Designing a nanobody against the LeuA allosteric domain

The target is a Terrabacteria group protein containing a 2-isopropylmalate synthase LeuA allosteric (dimerisation) domain: MSARLKLEDVHCTVDGLVTVARVRLSHRGRSASGTASARTTEGIWRHVVAEAALSAVREIIDGNLDVTLDAVAEVGSGRHPIIVVTMAMGRGRNEVFLSGTASLQGDRVAAVAKAVLHGLNRWVEPFLAIAASSSSVGPRPSGPLPRIRSN

The starting binder is a 124-residue nanobody: QVQLQESGGGLVQAGGSLRLSCAASGRTSSIFLIGWFRQAPGKEREFVATVIAADGKTVYADFVKGRFTLSRDNAKNMVYLQMNSLKPEDTAVYYCGARVKQPYGGFNELEPYWGQGTQVTVSS

Predicted structure:
Amino acid sequence: MSARLKLEDVHCTVDGLVTVARVRLSHRGRSASGTASARTTEGIWRHVVAEAALSAVREIIDGNLDVTLDAVAEVGSGRHPIIVVTMAMGRGRNEVFLSGTASLQGDRVAAVAKAVLHGLNRWVEPFLAIAASSSSVGPRPSGPLPRIRSN
Amino acid sequence: QVQLQESGGGLVQAGGSLRLSCAASGRTSSIFLIGWFRQAPGKEREFVATVIAADGKTVYADFVKGRFTLSRDNAKNMVYLQMNSLKPEDTAVYYCGARVKQPYGGFNELEPYWGQGTQVTVSS
Repeated sequence: MSARLKLEDVHCTVDGLVTVARVRLSHRGRSASGTASARTTEGIWRHVVAEAALSAVREIIDGNLDVTLDAVAEVGSGRHPIIVVTMAMGRGRNEVFLSGTASLQGDRVAAVAKAVLHGLNRWVEPFLAIAASSSSVGPRPSGPLPRIRSN
Repeated sequence: QVQLQESGGGLVQAGGSLRLSCAASGRTSSIFLIGWFRQAPGKEREFVATVIAADGKTVYADFVKGRFTLSRDNAKNMVYLQMNSLKPEDTAVYYCGARVKQPYGGFNELEPYWGQGTQVTVSS
């Protein structure tokens, strides 16, 4: 049984002063979308795409995954840039930091979403097994809302 | 806010080894990524390796092919690049680079902090 989410599509658009992204995921015949938006600033699209990917993950799993986006950055230049995403996951009273990466070859927008999935794949696996067992029940409401970080 | 100082460069024969060091100072707790880049004459700066501060994982450029190893000592705010099996094409100025988290927001869109660079020259 595949334990991994499939990235079906990613869209990111700038509409006036707002950047909007949508990510669609699938697993064993189920699909779900997540969206996110933010006021347009230089480079914000990476954060917005990553937030949309987290939203899609929360929609497709059967359960609560307490994960918030920590940071998104592009490292490297030329032929092999890499997207790095870091996330914070709540586990009971504690917090665990995670990272995911993806190569930027071709579709940069998709690479951000892939980096999120790469960082989460082991952590979502139990929830995908549960969702598969409960296929007669639709997707459950998503987990916690994305938080706005303040430091 | 963050200052980076490289050391350890020099002249070495092909097949040899060098160890580069990067000392970080200032608001080092805000560092999200810290690692190494290089720039050969007439070329753009290219990524070599980075450590992800959040979980300690390392990421390498493909050309490294296991020849370089990145490590860090958080207590000393040091990052090291061990370079083995050096080739003439590794000749470049090597820069330590760091990206930091925003002090009042969740977006890390700032340009990296850079050190002054250290020259590595590999002779054939």

Numbering runs sequentially along each chain, not by an antibody scheme. The site spans target strand residues D70 to V75, I82, V84, T86, F97 to S99 and T101, helical I44, H47 and H118, and loop residues E42 and G76 to H80. All structures and outcomes here are computed, not measured in a lab.

Problem: If we swap in I52->V, is the binder predicted to hold the target any differently?

Solution: Yes, it loses hold in the model, and the start remains the running best. In CDR2, I52 touches target V84 and S99. Valine, one carbon shorter, keeps only S99, suggesting that reach matters.

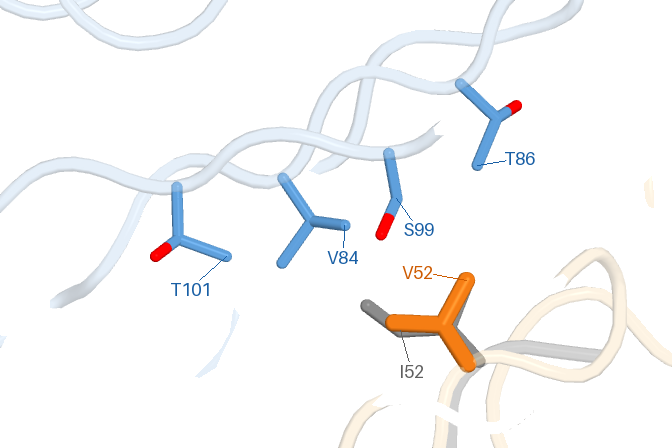
I52->V, with the old side chain gray, the new one orange and target V84, T86, S99 and T101 blue. Dashes in these pictures mark polar contacts in a single prediction; the text counts only contacts that most of the models share.

Problem: Does F32->R/D55->Y compromise predicted binding relative to the running best?

Solution: Yes, severely. Beforehand, CDR1's F32 rests on target A71, A73 and T86, and CDR2's D55 hydrogen-bonds to target S99. The variant cannot be placed reliably, so there are no new contacts to interpret.

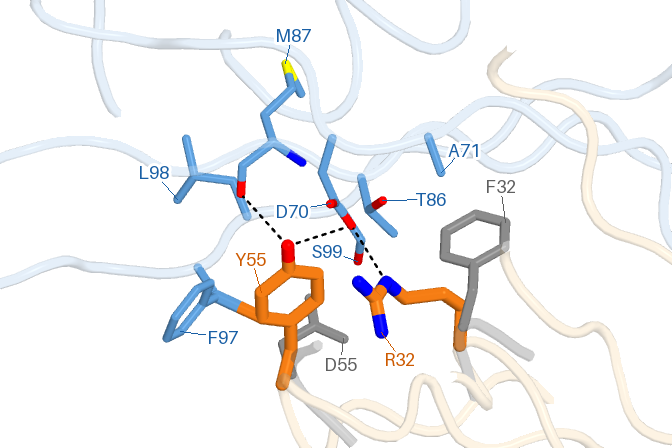
F32->R/D55->Y near target D70, A71, T86, F97 and S99.

Problem: Does F32->Y/P103->L tend to improve or spoil predicted binding?

Solution: It spoils it badly. Tyrosine adds a hydroxyl to a ring facing mostly nonpolar surface, while CDR3's P103 has no steady target contact but may shape its loop. The new binding position is uncertain, and either swap could be responsible.

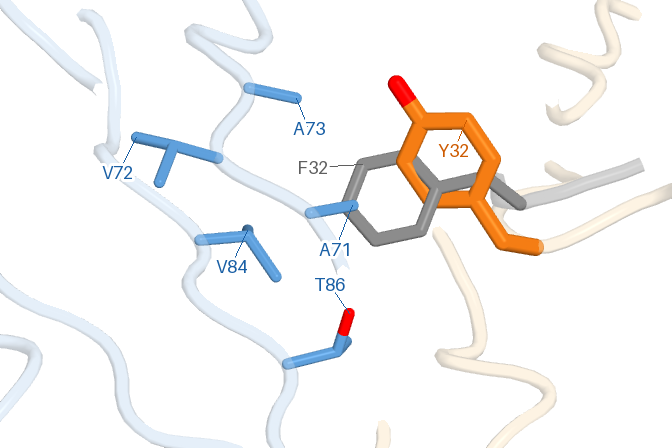
F32->Y near target A71, A73, V84 and T86.

Problem: With R99->Y/F107->Y, does the modelled hold change?

Solution: Yes, it improves greatly, and this design becomes the running best. In CDR3, R99's hydrogen bond to the target E74 backbone gives way to Y99 lying against target V75, a suitable nonpolar partner for a ring. Binder Y107 keeps phenylalanine's contacts with target I44 and H47. The binder also shifts: its F37 replaces its F47 on target V75 and G76, and its L33 reaches target V84. Neither swap can take sole credit.

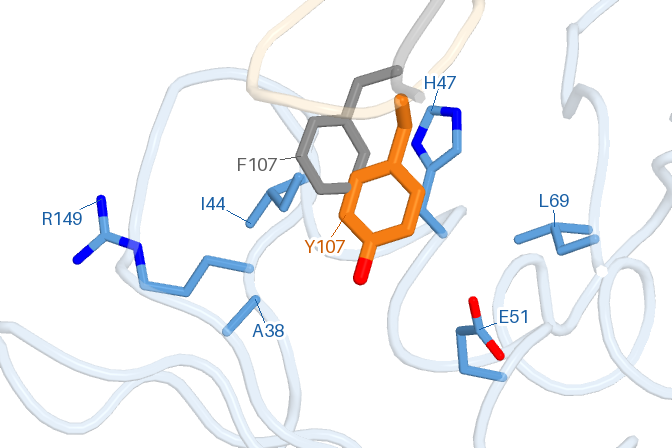
F107->Y near target A38, I44, H47, E51 and L69.

Problem: Does L33->M/I52->L compromise expected binding?

Solution: Yes, heavily. In CDR1, M33 keeps target V84 and adds V75. Binder L52 still meets target S99, but binder D55 loses its bond to the S99 backbone, which may outweigh the added packing.

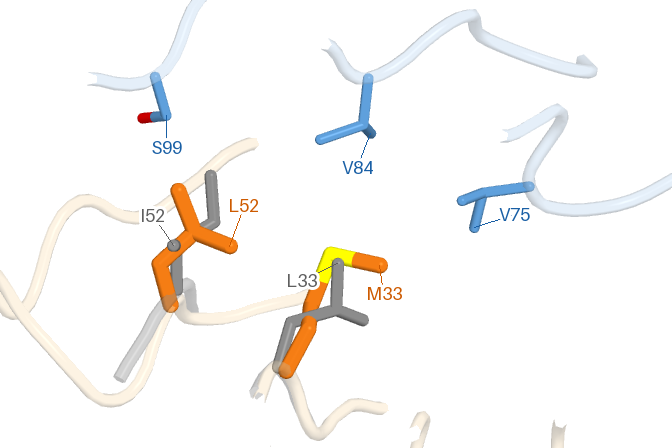
L33->M/I52->L near target V75, V84 and S99.

Problem: Is I52->N/A54->H predicted to improve or spoil binding?

Solution: It is predicted to spoil it greatly. Binder N52 trades packing for a hydrogen bond with target S99, and H54, like the alanine before it, touches target F97. Binder N108 loses its backbone bond to target H47. Polarity or bulk may suit this part of CDR2 poorly.

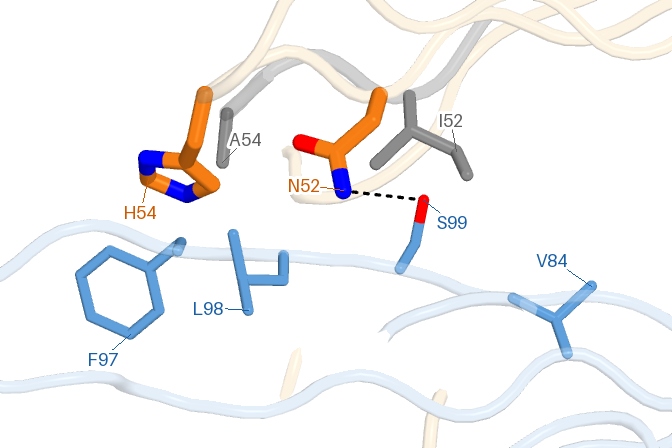
I52->N/A54->H near target V84, F97, L98 and S99.

Problem: If we swap in I52->L alone, does the predicted hold differ?

Solution: Yes, it weakens. Isoleucine sits against target S99, whereas leucine only grazes S99 and V84. The two side chains are the same size, so branching probably decides the fit.

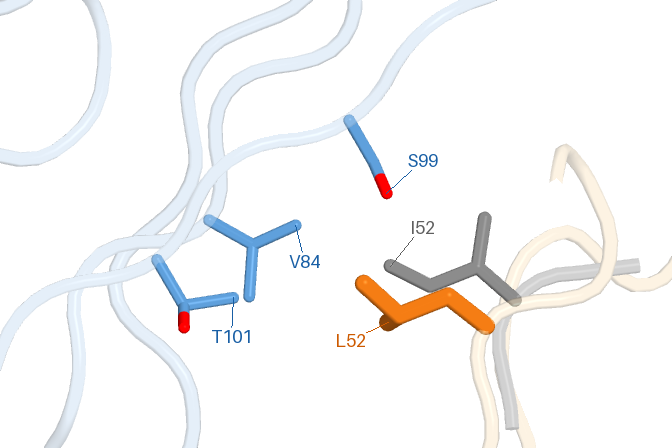
I52->L near target V84, S99 and T101.

Problem: Does T58->I/P112->E compromise modelled binding?

Solution: No, it is an improvement, and both swaps join the running best. Neither position 58 in CDR2 nor 112 in CDR3 steadily touches the target, before or after. Binder F32, L33 and A54 gain contacts with target A73, V75 and T86 respectively, while binder V59 and N108 lose some packing. The effect seems indirect, and the contacts leave its cause open.

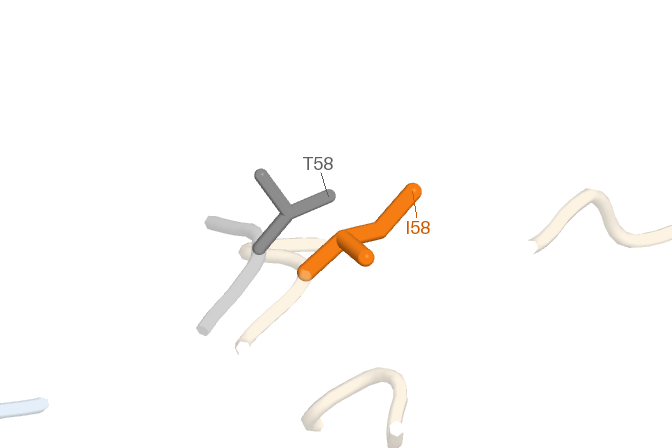
T58->I, with no target residue close enough to draw.

Problem: On this new background, does I52->L improve or spoil predicted binding?

Solution: It spoils it badly. Leucine keeps target V84 but loses S99, while binder L33 leaves V84 and binder D55 stops packing against S99. A misfit here appears to disturb its neighbours.

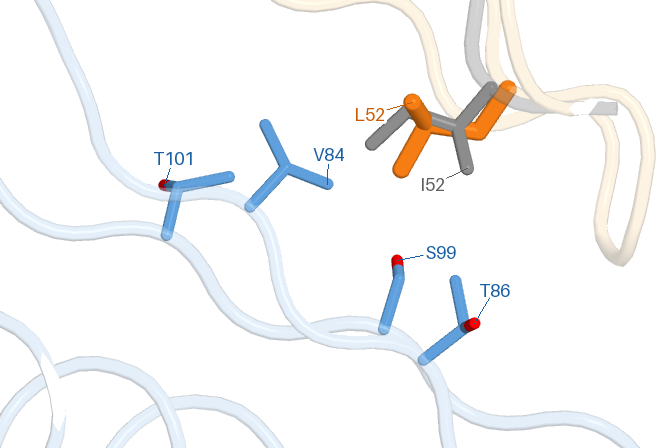
I52->L near target V84, T86, S99 and T101.

Problem: With D55->N, is the binder expected to hold on any differently?

Solution: Not really, and the running best keeps D55. Asparagine still hydrogen-bonds to target S99, moves its backbone-directed bond from S99 to target F97, and leans on F97. Negative charge therefore seems dispensable here.

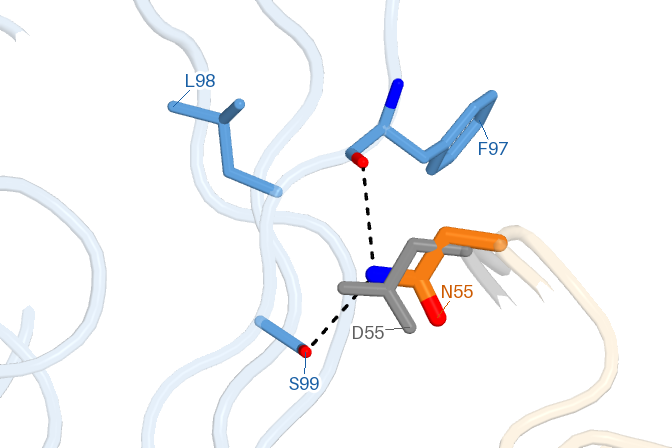
D55->N near target F97, L98 and S99.

Problem: Does Y99->R/L110->F compromise predicted binding?

Solution: Yes, greatly. Arginine returns to the target E74 backbone, giving up tyrosine's packing against V75 and its bond to the G76 backbone. In CDR3, F110 adds target V72 to leucine's A73 contact. Binder R45 and N108 lose hydrogen bonds to target S77 and D70 respectively, so the pair may unseat the wider interface.

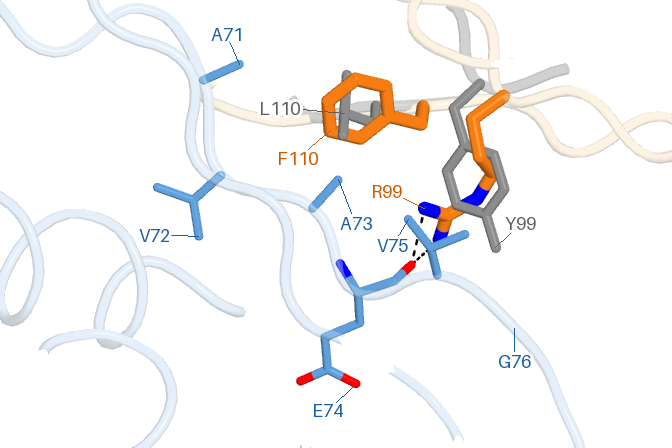
Y99->R/L110->F near target A71 to G76.

Problem: Does Y104->V tend to help or harm modelled binding?

Solution: It seems to do neither, so Y104 stays. Neither side chain at this CDR3 position makes lasting contact with the target, which probably explains the tolerance.

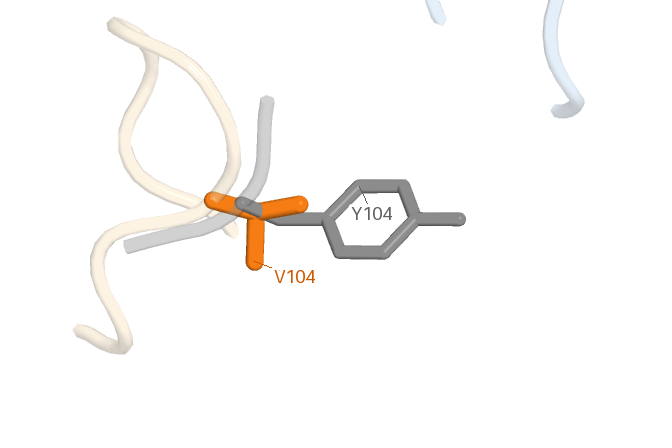
Y104->V, with no target residue close enough to draw.

Problem: If we swap in D55->Y alone, does the computed hold change?

Solution: Yes, it falls sharply. Tyrosine lies against target T86 and F97 and bonds to target D70, but abandons aspartate's bonds to S99. Binder F32 also loses target A73 and V84, suggesting that the ring is too bulky here.

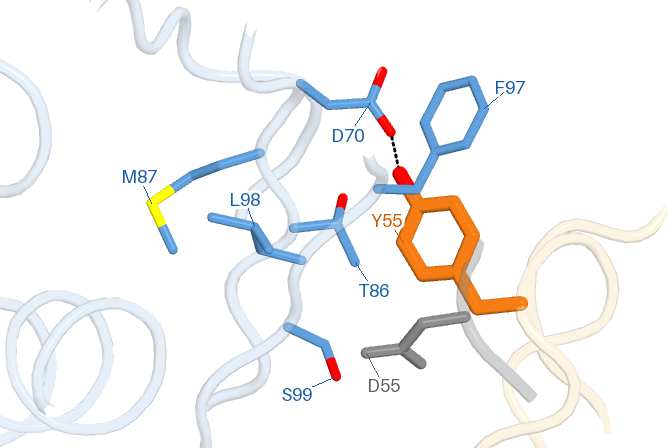
D55->Y near target D70, T86, F97 and S99.

Problem: Does K101->I/Y107->H compromise expected binding?

Solution: Yes, it does. In CDR3, isoleucine cannot replace K101's salt bridge with target D70, and histidine fails to keep Y107's contacts with target I44 and H47. Either loss could matter.

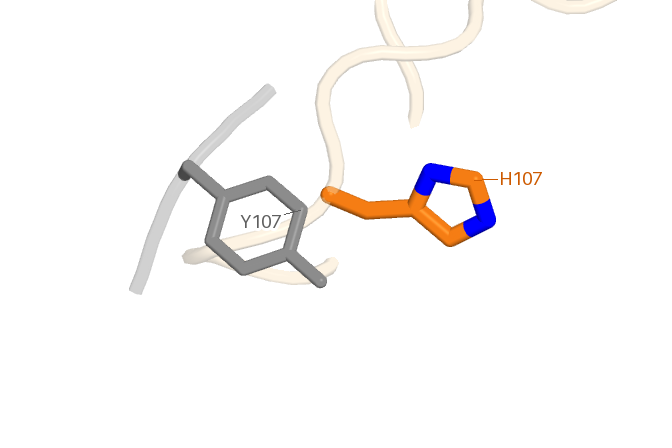
Y107->H, with the old binder laid onto the new pose and no target residue close enough to draw.

Problem: Does L110->I tend to improve or spoil predicted binding?

Solution: It improves it, giving a new running best. Both side chains rest on target A73, but binder K101 now also touches target A71. Branching nearer the backbone may seat CDR3 more snugly along this strand.

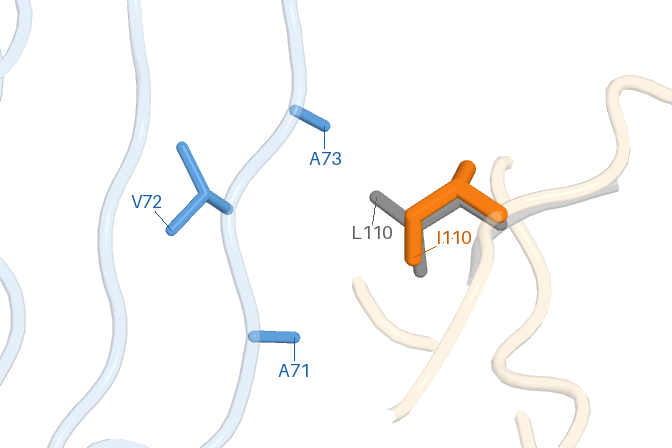
L110->I near target A71, V72 and A73.

Problem: With L33->H/E109->Y, is the modelled hold any different?

Solution: Yes, it is much weaker. The more polar H33 keeps target V75 but loses V84. In CDR3, E109 only brushes target E42, while Y109 bonds to target T41. That gain apparently cannot offset the losses, which include bonds from binder R45 and Y99 to the target backbone at S77 and G76.

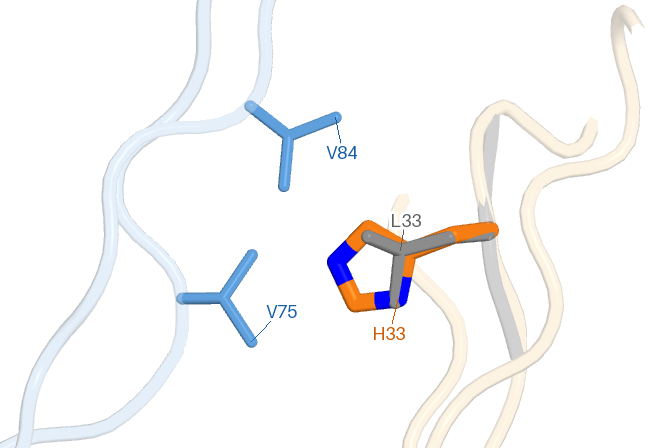
L33->H near target V75 and V84.

Problem: Does Y107->D compromise predicted binding?

Solution: Yes, it weakens it. Aspartate bonds to target H47 through its backbone but lacks the ring that covers I44 and H47. Binder N108 also loses its bonds to target D70, so the ring may help position its neighbour.

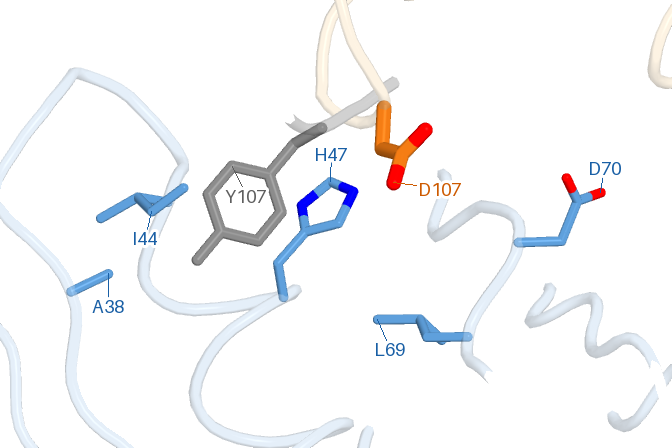
Y107->D near target I44, H47, L69 and D70.

Problem: Is L33->I/D55->S expected to improve or spoil binding?

Solution: It is expected to spoil it. Binder I33 keeps target V84 but loses V75. The shorter S55 still bonds to target S99, though no longer to its backbone. Both swaps may sacrifice reach, and their effects cannot be separated.

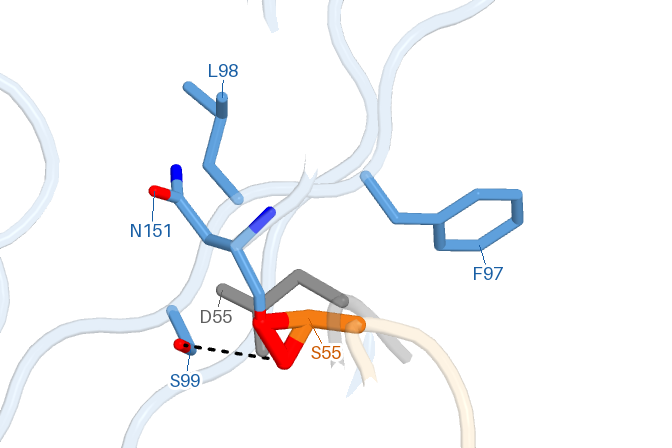
D55->S near target F97, L98 and S99.

The overall best design carries T58->I/R99->Y/F107->Y/L110->I/P112->E. Its interface is modelled with confidence, and it is predicted to bind far better than the start.

Its sequence is: QVQLQESGGGLVQAGGSLRLSCAASGRTSSIFLIGWFRQAPGKEREFVATVIAADGKIVYADFVKGRFTLSRDNAKNMVYLQMNSLKPEDTAVYYCGAYVKQPYGGYNEIEEYWGQGTQVTVSS

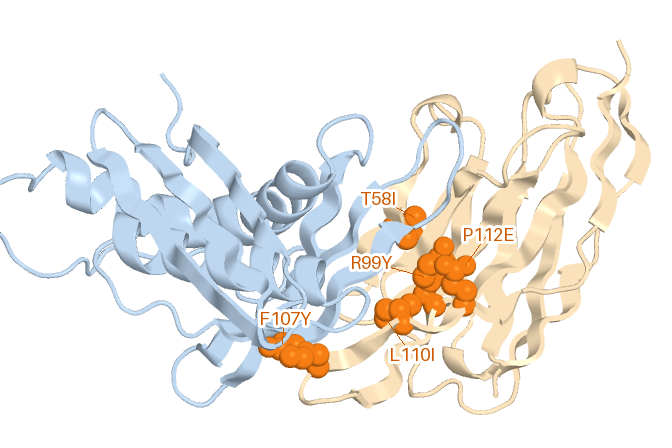
The whole final complex, with the target pale blue, the binder pale orange and side chains that differ from the start as orange spheres.

The predictions favor a binder that covers the target's nonpolar strand surface closely: binder F32 over target A71, A73, V84 and T86, binder L33 across target V75 and V84, and binder Y99 and F37 against target V75. Shape counts, since isoleucine beats leucine at binder positions 52 and 110, and beats valine at 52. Against target I44 and H47, they favor a large aromatic ring at binder position 107.

Around that core, they favor a compact hydrogen-bonding residue, aspartate or asparagine, at binder position 55 facing target S99. The best design also keeps binder K101 and N108 on target D70, and framework E44 and R45 on target S77. The predictions argue against tyrosine at binder position 55, aspartate at 107 and reshaping I52. On the weaker evidence of paired swaps, they also discourage more polar residues at binder positions 32 and 33, and arginine at 99.